The target was a DUF493 domain-containing protein from Sporocytophaga.

Target sequence: MEDKKFKGLQERLEKLSWPSIYMFKFIVPTEKEKELVDIFEGRITEKKYSQKGNYVSVTSTFAVESGDSVLHYYKEASKIEGVVAL

Starting nanobody, numbered sequentially along the chain: QVQLQESGGGLVQPGGSLRLSCAASGRTSSLASLGWFRQAPGKGREFVASIINRRDIIDYTDSVKGRFTISRDNAKNTMYLQMNNLKPEDTATYYCARRELSGFNPPRGDYDHWGQGTQVTVSS

This is the structural model for those sequences.
Amino acid sequence: MEDKKFKGLQERLEKLSWPSIYMFKFIVPTEKEKELVDIFEGRITEKKYSQKGNYVSVTSTFAVESGDSVLHYYKEASKIEGVVAL
Amino acid sequence: QVQLQESGGGLVQPGGSLRLSCAASGRTSSLASLGWFRQAPGKGREFVASIINRRDIIDYTDSVKGRFTISRDNAKNTMYLQMNNLKPEDTATYYCARRELSGFNPPRGDYDHWGQGTQVTVSS
Repeated sequence: MEDKKFKGLQERLEKLSWPSIYMFKFIVPTEKEKELVDIFEGRITEKKYSQKGNYVSVTSTFAVESGDSVLHYYKEASKIEGVVAL
Repeated sequence: QVQLQESGGGLVQPGGSLRLSCAASGRTSSLASLGWFRQAPGKGREFVASIINRRDIIDYTDSVKGRFTISRDNAKNTMYLQMNNLKPEDTATYYCARRELSGFNPPRGDYDHWGQGTQVTVSS
């Protein structure tokens, strides 16, 4: 994944105050759910499956220490084939 | 550019039903969150329901769960909101909206495209 996708996110994160409660929300193919949950070490606040069960939306909301930590989670999630950030 | 047009609003008695439609034109094939919002006079615009196209992930605000159903028809590029068991507090102008999604867009909070609204009035 090209690093320039993260430049805009990094700039927005630099404008926020830290630490802060941050909500991560991603959609993945259902077979990739465990990979996504593992990134957040099970800190999952909500899951929703699509009607046919082919996709899952996973929400993880918690206090994050810095914008760099948020960026780390996005970069790790980006490695999952089929992931969409919300 | 995407254009959105709502229809199907009207006056209905409490307990009644309405079906809202949101017809989309323009570039509509991209992955997107399609949403319904409403605004009562003197109040802010509030989220009602959403569906992620091609993924069919659905969300509702708590006050409409079990009464409203969001759906879509890809062939007609139209999104629907079936509203059952309507209550006076559902009275509002209803707007459909579209937010483009691409793999790594950070949360923006705002939808990019909006319809002009359709009035729903629930009155005995």

All structures and binding outcomes here were computed, and none was tested by experiment.

We began with Leu101Tyr, in the binder's CDR3, where leucine rested against the target's Leu86. The substitution was predicted to weaken binding greatly, so the starting design remained the incumbent. The variant had no reliable pose, but a bulky ring with a hydroxyl may have fitted poorly where a compact hydrocarbon had been.

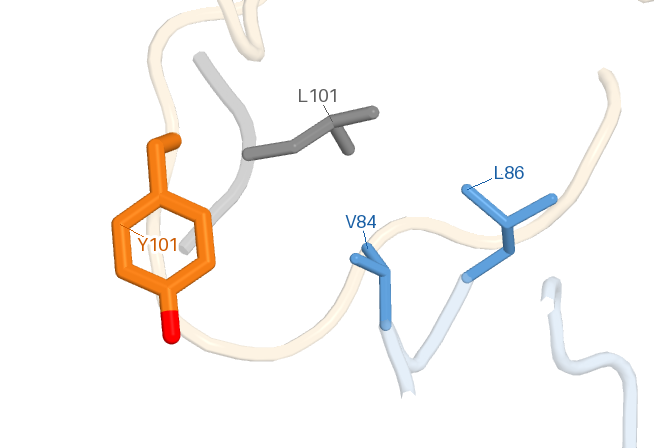
Leu101Tyr laid onto the earlier design's pose near Val84 and Leu86, with the old side chain gray, the new one orange and target residues blue. Dashes in these pictures mark polar contacts in a single prediction; a bond that most other predictions lack is treated as absent in the text.

The next round paired Asp59Ile with Gly103Ser. In CDR2, Asp59 formed a salt bridge with the target's Lys48, though it also lay near the like-charged Glu46; Gly103, in CDR3, had no steady partner. The variant was modelled as a severely compromised binder and dropped. It could not be placed with confidence. Removing the bridging charge was a plausible cost, but neither substitution was tested alone.

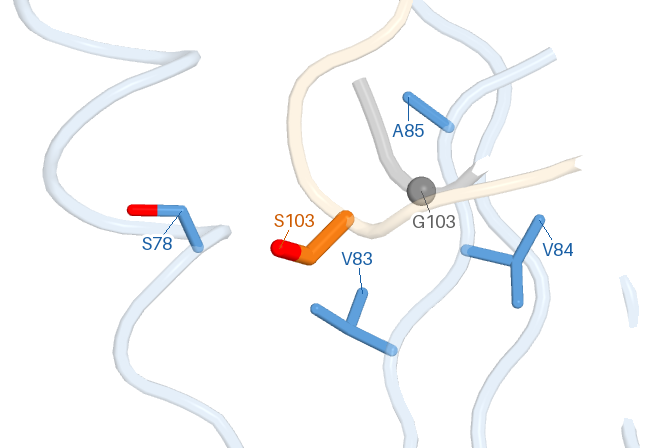
Gly103Ser beside the target's Ser78, Val83, Val84 and Ala85.

Then came Arg55Lys with Leu101Asn, replacing the CDR2 arginine that lay against the target's Tyr55 and the leucine on its Leu86. Owing to the pair, the predicted complex weakened, and the incumbent stayed. Again the pose was uncertain. Lysine lacks arginine's flat tip, and asparagine is a polar partner for leucine, so either could have mattered.

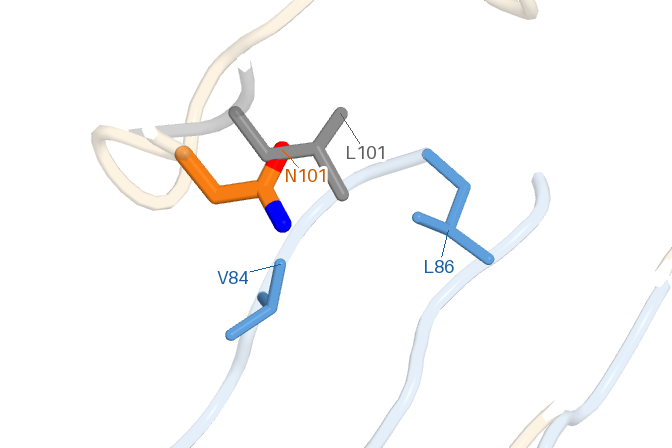
Leu101Asn near the target's Val84 and Leu86.

Gly103Pro and Arg108Trp changed two CDR3 residues with no consistent target contact. Per the model, they probably boosted affinity greatly, and this variant became the incumbent. Pro103 met the target's Val83, while Trp108 lay against its helical Leu9 and Arg12 and hydrogen-bonded to Tyr22. The binder also gained backbone hydrogen bonds from Ile58 to Lys48 and Ser102 to Ala85, plus a salt bridge from Asp110 to Arg12, although its Phe104 left Tyr74. Proline may have stiffened the loop while tryptophan covered more surface, but the credit could not be divided.

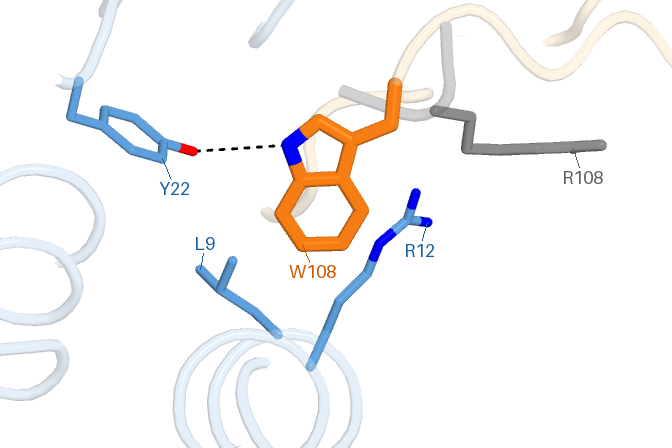
Arg108Trp with the target's Leu9, Arg12 and Tyr22.

We next tried Leu101Lys with Pro106Val. The leucine now touched the target's Val84 and Leu86, and the proline its Leu9 and Tyr74. The pair was predicted to weaken binding sharply and was discarded. No dependable pose emerged; a charge on a greasy patch, a looser loop, or both might have been responsible.

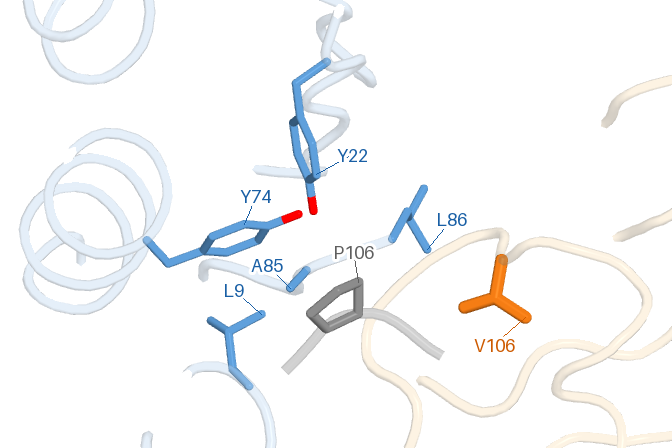
Pro106Val laid onto the earlier design's pose, among the target's Leu9, Tyr22, Tyr74, Ala85 and Leu86.

Asn105Met replaced a CDR3 side chain that hydrogen-bonded to the backbone of the target's Lys5. This variant behaved as an improved binder in the prediction and took over as incumbent. Methionine settled against the target's Gly8 and Leu9, while the binder's Pro106 lost Leu9 and Asp110 lost its salt bridge. Glycine leaves room on a helix face, and a flexible nonpolar chain probably used it well.

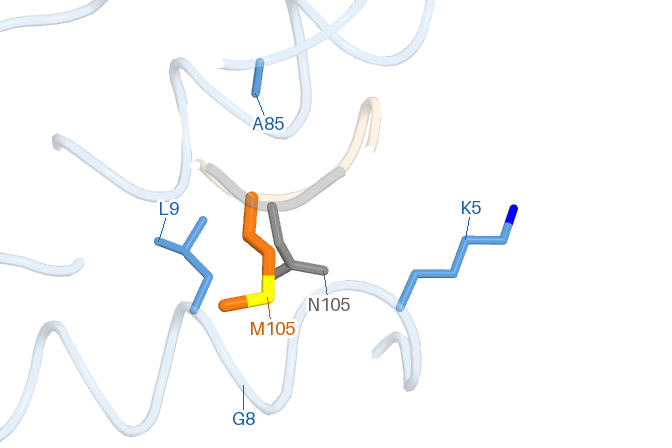
Asn105Met near the target's Lys5, Gly8, Leu9 and Ala85.

Arg55Phe returned to the arginine lying on the target's Tyr55. With this substitution the modelled complex weakened greatly, and we kept arginine. The ring reached the target's Ile27 and Val84 as well as Tyr55, while the binder's Ile57 lost touch with Lys48. Broader packing was evidently not enough, and the contacts did little to explain the penalty.

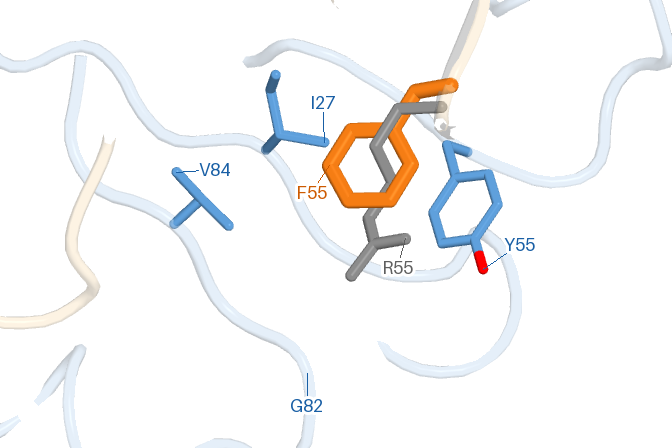
Arg55Phe among the target's Ile27, Tyr55, Gly82 and Val84.

Ser102Gly altered the CDR3 residue whose backbone paired with the target's Ala85. Per the model, it probably lowered affinity substantially, so serine stayed. Glycine only grazed the target's Val84 and Ala85, and the binder's Met105 came off Gly8 and Leu9. New contacts, including a salt bridge from the binder's Asp59 to Lys25, did not compensate. Extra flexibility may have let the loop slip.

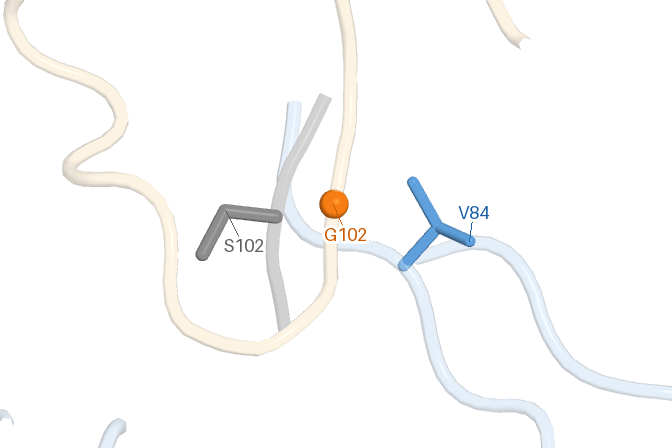
Ser102Gly beside the target's Val84.

Arg54Gln changed a CDR2 residue that only brushed the target's Tyr55. It left predicted binding essentially unchanged and was not carried forward. Glutamine was just as peripheral, suggesting that this charge mattered little.

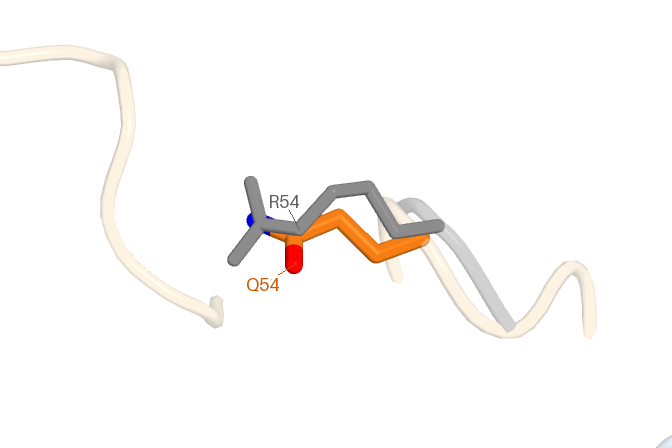
Arg54Gln, with no target residue close enough to be drawn.

Ser102His revisited the backbone partner of the target's Ala85. The variant was computed to be a much poorer binder and was set aside. Yet the backbone bond survived, and the binder's Pro106 and Trp108 gained contacts with Leu9 and Leu13, respectively. The contacts did not explain this result, though serine may have favored a loop shape that neither glycine nor histidine supported as well.

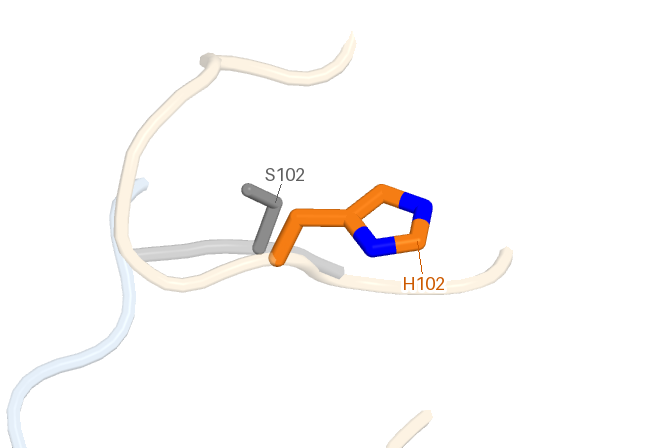
Ser102His, with no target residue near enough to appear.

Asp59Gly with Leu101Phe replaced both the salt-bridge partner of the target's Lys48 and the leucine on its Val84 and Leu86. Owing to these substitutions, the predicted complex weakened severely, and the incumbent held. There was no trustworthy pose. The lost charge and the larger ring were both suspects, each echoing an earlier round.

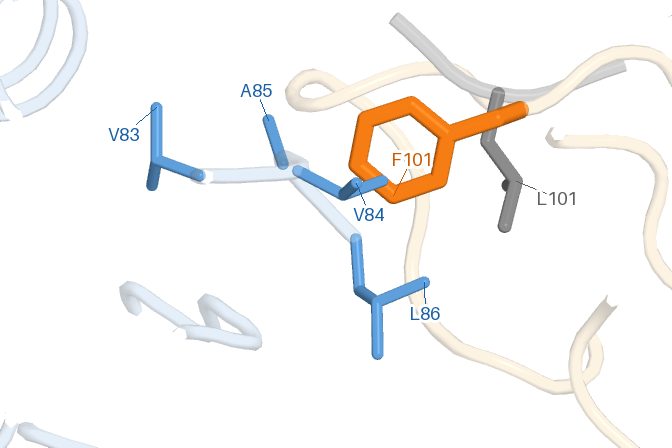
Leu101Phe laid onto the earlier design's pose, by the target's Val83, Val84, Ala85 and Leu86.

Ile57Glu changed a CDR2 residue nestled among the target's Ile27, Lys48, Tyr49, Ser50, Tyr55, Val56 and Ser57. Per the model, it probably lowered affinity, and it was not kept. Glutamate retained Ile27 and hydrogen-bonded to the target's Ser57 but gave up the rest. A polar bond seemed a poor exchange for broad packing across these strands.

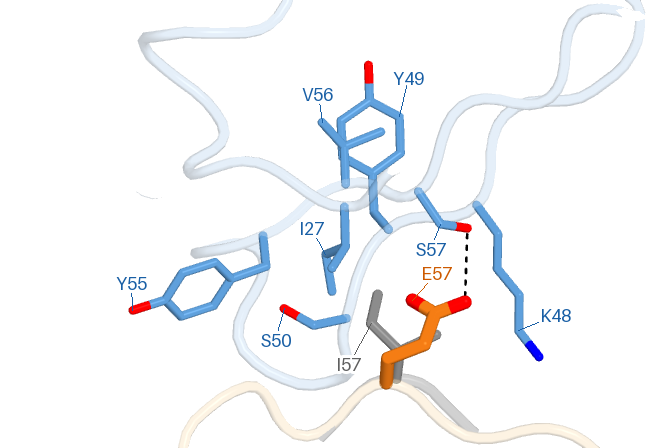
Ile57Glu at the target patch around Ile27, Lys48, Tyr55 and Ser57.

Ile57Phe with Pro107Phe changed that same isoleucine and a CDR3 proline resting on the target's Leu86. The pair was predicted to strengthen binding and gave us a new incumbent. Phe57 kept all of isoleucine's partners, though the binder's Ile52 lost Ile27. Phe107 stayed on Leu86 and added a backbone hydrogen bond with the target's Ala85. Unlike proline, phenylalanine has a backbone NH to donate, which may have helped, but neither substitution was isolated.

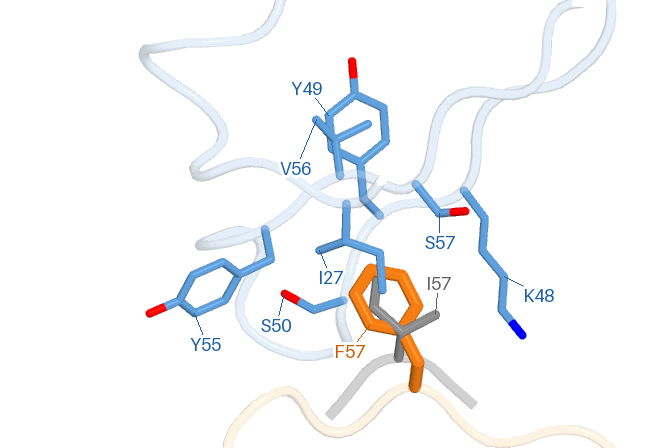
Ile57Phe amid the target's Ile27, Lys48, Tyr49, Ser50, Tyr55, Val56 and Ser57.

Ile58Val shortened a CDR2 residue whose backbone hydrogen-bonded to the target's Lys48. The variant was modelled as a compromised binder, so isoleucine remained. The bond persisted and the binder's Met105 even gained Arg12, leaving the decline unexplained by contacts.

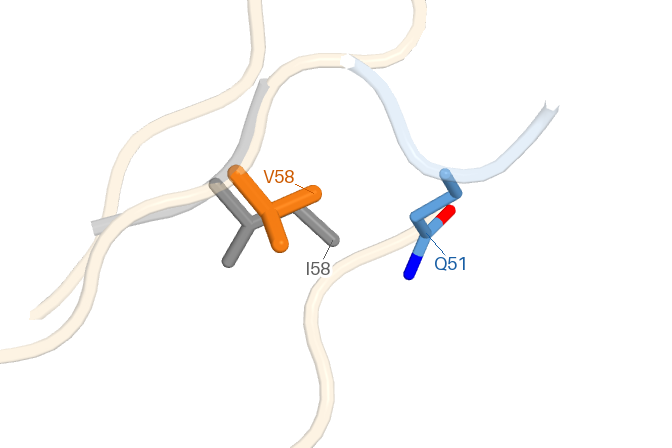
Ile58Val near the target's Gln51.

Phe57Tyr with Pro103Leu altered the ring on the target's Ile27 patch and the proline against its Ser78 and Val83. With both, the computed complex weakened greatly, and neither was retained. Tyr57 hydrogen-bonded to the target's Ser57 but lost Tyr49, Tyr55 and Val56. Leu103 additionally reached the target's Phe26, yet the binder lost its hydrogen bonds from Phe107 to Ala85 and from Arg55 to Tyr55. The hydroxyl may have displaced the ring, or the loop may have missed proline's rigidity.

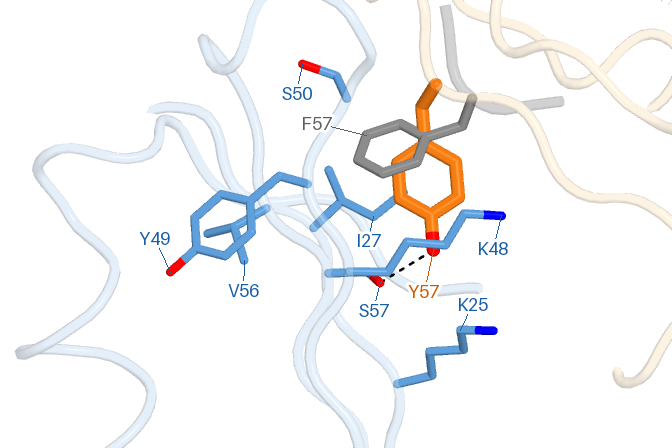
Phe57Tyr near the target's Ile27, Lys48, Ser50 and Ser57.

Ser102Asp and Phe104Leu changed the backbone partner of the target's Ala85 and the CDR3 ring against its Lys5, Phe6 and Ser78. Per the model, they probably lowered affinity steeply, and both were dropped. Asp102 formed a salt bridge with Lys5, while Leu104 touched the target's Glu2 and Ser78 but no longer Lys5 or Phe6. The binder's Pro103 took over the Ala85 bond and left Val83. The loop appeared to have shifted, with either substitution a possible cause.

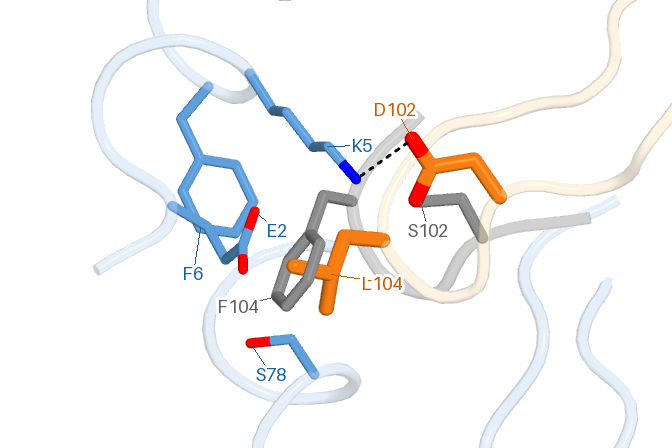
Phe104Leu and Ser102Asp with the target's Glu2, Lys5, Phe6 and Ser78.

Asp110Glu lengthened a CDR3 residue that by now had regained its salt bridge with the target's Arg12. It strengthened predicted binding, and the variant became the incumbent. The bridge remained, and the binder's Met105 moved from Gly8 to Arg12. The extra methylene plausibly let the charges meet with less strain.

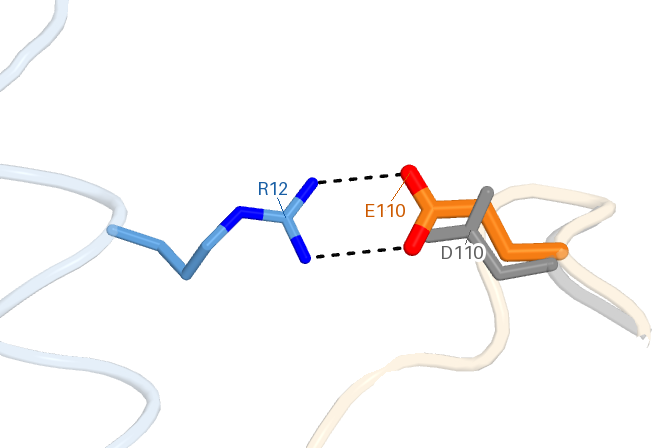
Asp110Glu with the target's Arg12.

Phe57Trp enlarged the ring on the patch around the target's Ile27 and Tyr55. In the prediction, this variant was about equivalent to the incumbent, so phenylalanine stayed. Tryptophan kept the same partners, and the binder's Asp56 gained hydrogen bonds with Ser50 and Gln51. However, its Ile58 lost the bond to Lys48, Leu101 left Leu86 and Met105 left Arg12, so gains and losses may have cancelled.

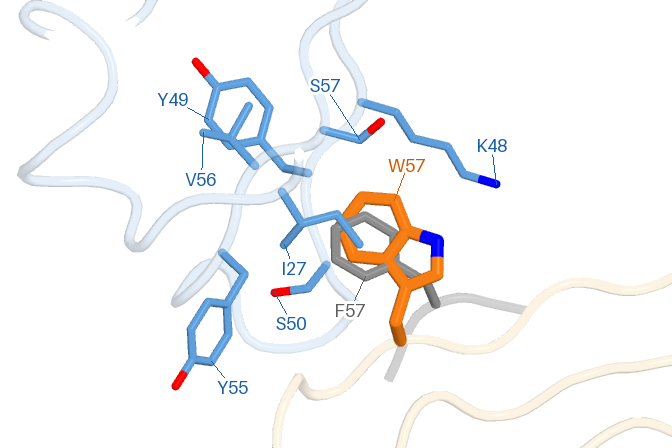
Phe57Trp among the target's Ile27, Lys48, Tyr49, Ser50, Tyr55, Val56 and Ser57.

The best design therefore carried Ile57Phe, Gly103Pro, Asn105Met, Pro107Phe, Arg108Trp and Asp110Glu. It was predicted to bind far better than the start, with a confidently modelled interface.

Its sequence was: QVQLQESGGGLVQPGGSLRLSCAASGRTSSLASLGWFRQAPGKGREFVASIINRRDFIDYTDSVKGRFTISRDNAKNTMYLQMNNLKPEDTATYYCARRELSPFMPFWGEYDHWGQGTQVTVSS

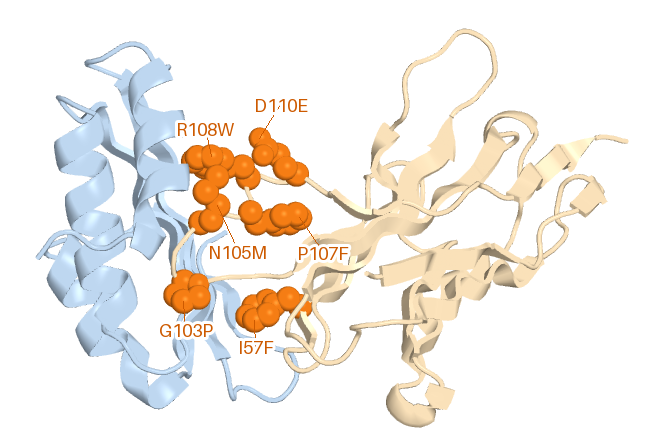
The final complex, with the target pale blue, the binder pale orange and side chains that differ from the start as orange spheres.

So what did this target want? In CDR2, the predictions favored a large, mostly nonpolar side chain at 57, phenylalanine or tryptophan, over the target's strands around Ile27 and Tyr55. Alongside it they favored Arg55 against that tyrosine, and Ile58 and Asp59 engaging the target's Lys48 by backbone and charge.

In CDR3, they favored Leu101 on the target's Val84 and Leu86, with Ser102 and Phe107 making backbone bonds to its Ala85. Nonpolar Pro103, Phe104, Met105, Pro106 and Trp108 covered the target's helices and Val83, and Glu110 paired with its Arg12. Several of these choices were tested only in pairs.

The predictions argued against glutamate at binder position 57, phenylalanine at 55 and valine at 58. Every variant that replaced Leu101, Ser102 or Asp59 also fared worse, although Asp59 was never changed alone. An added contact or hydrogen bond was no guarantee of better predicted binding; the favored designs extended their packing while keeping the backbone pairing with the target's Ala85.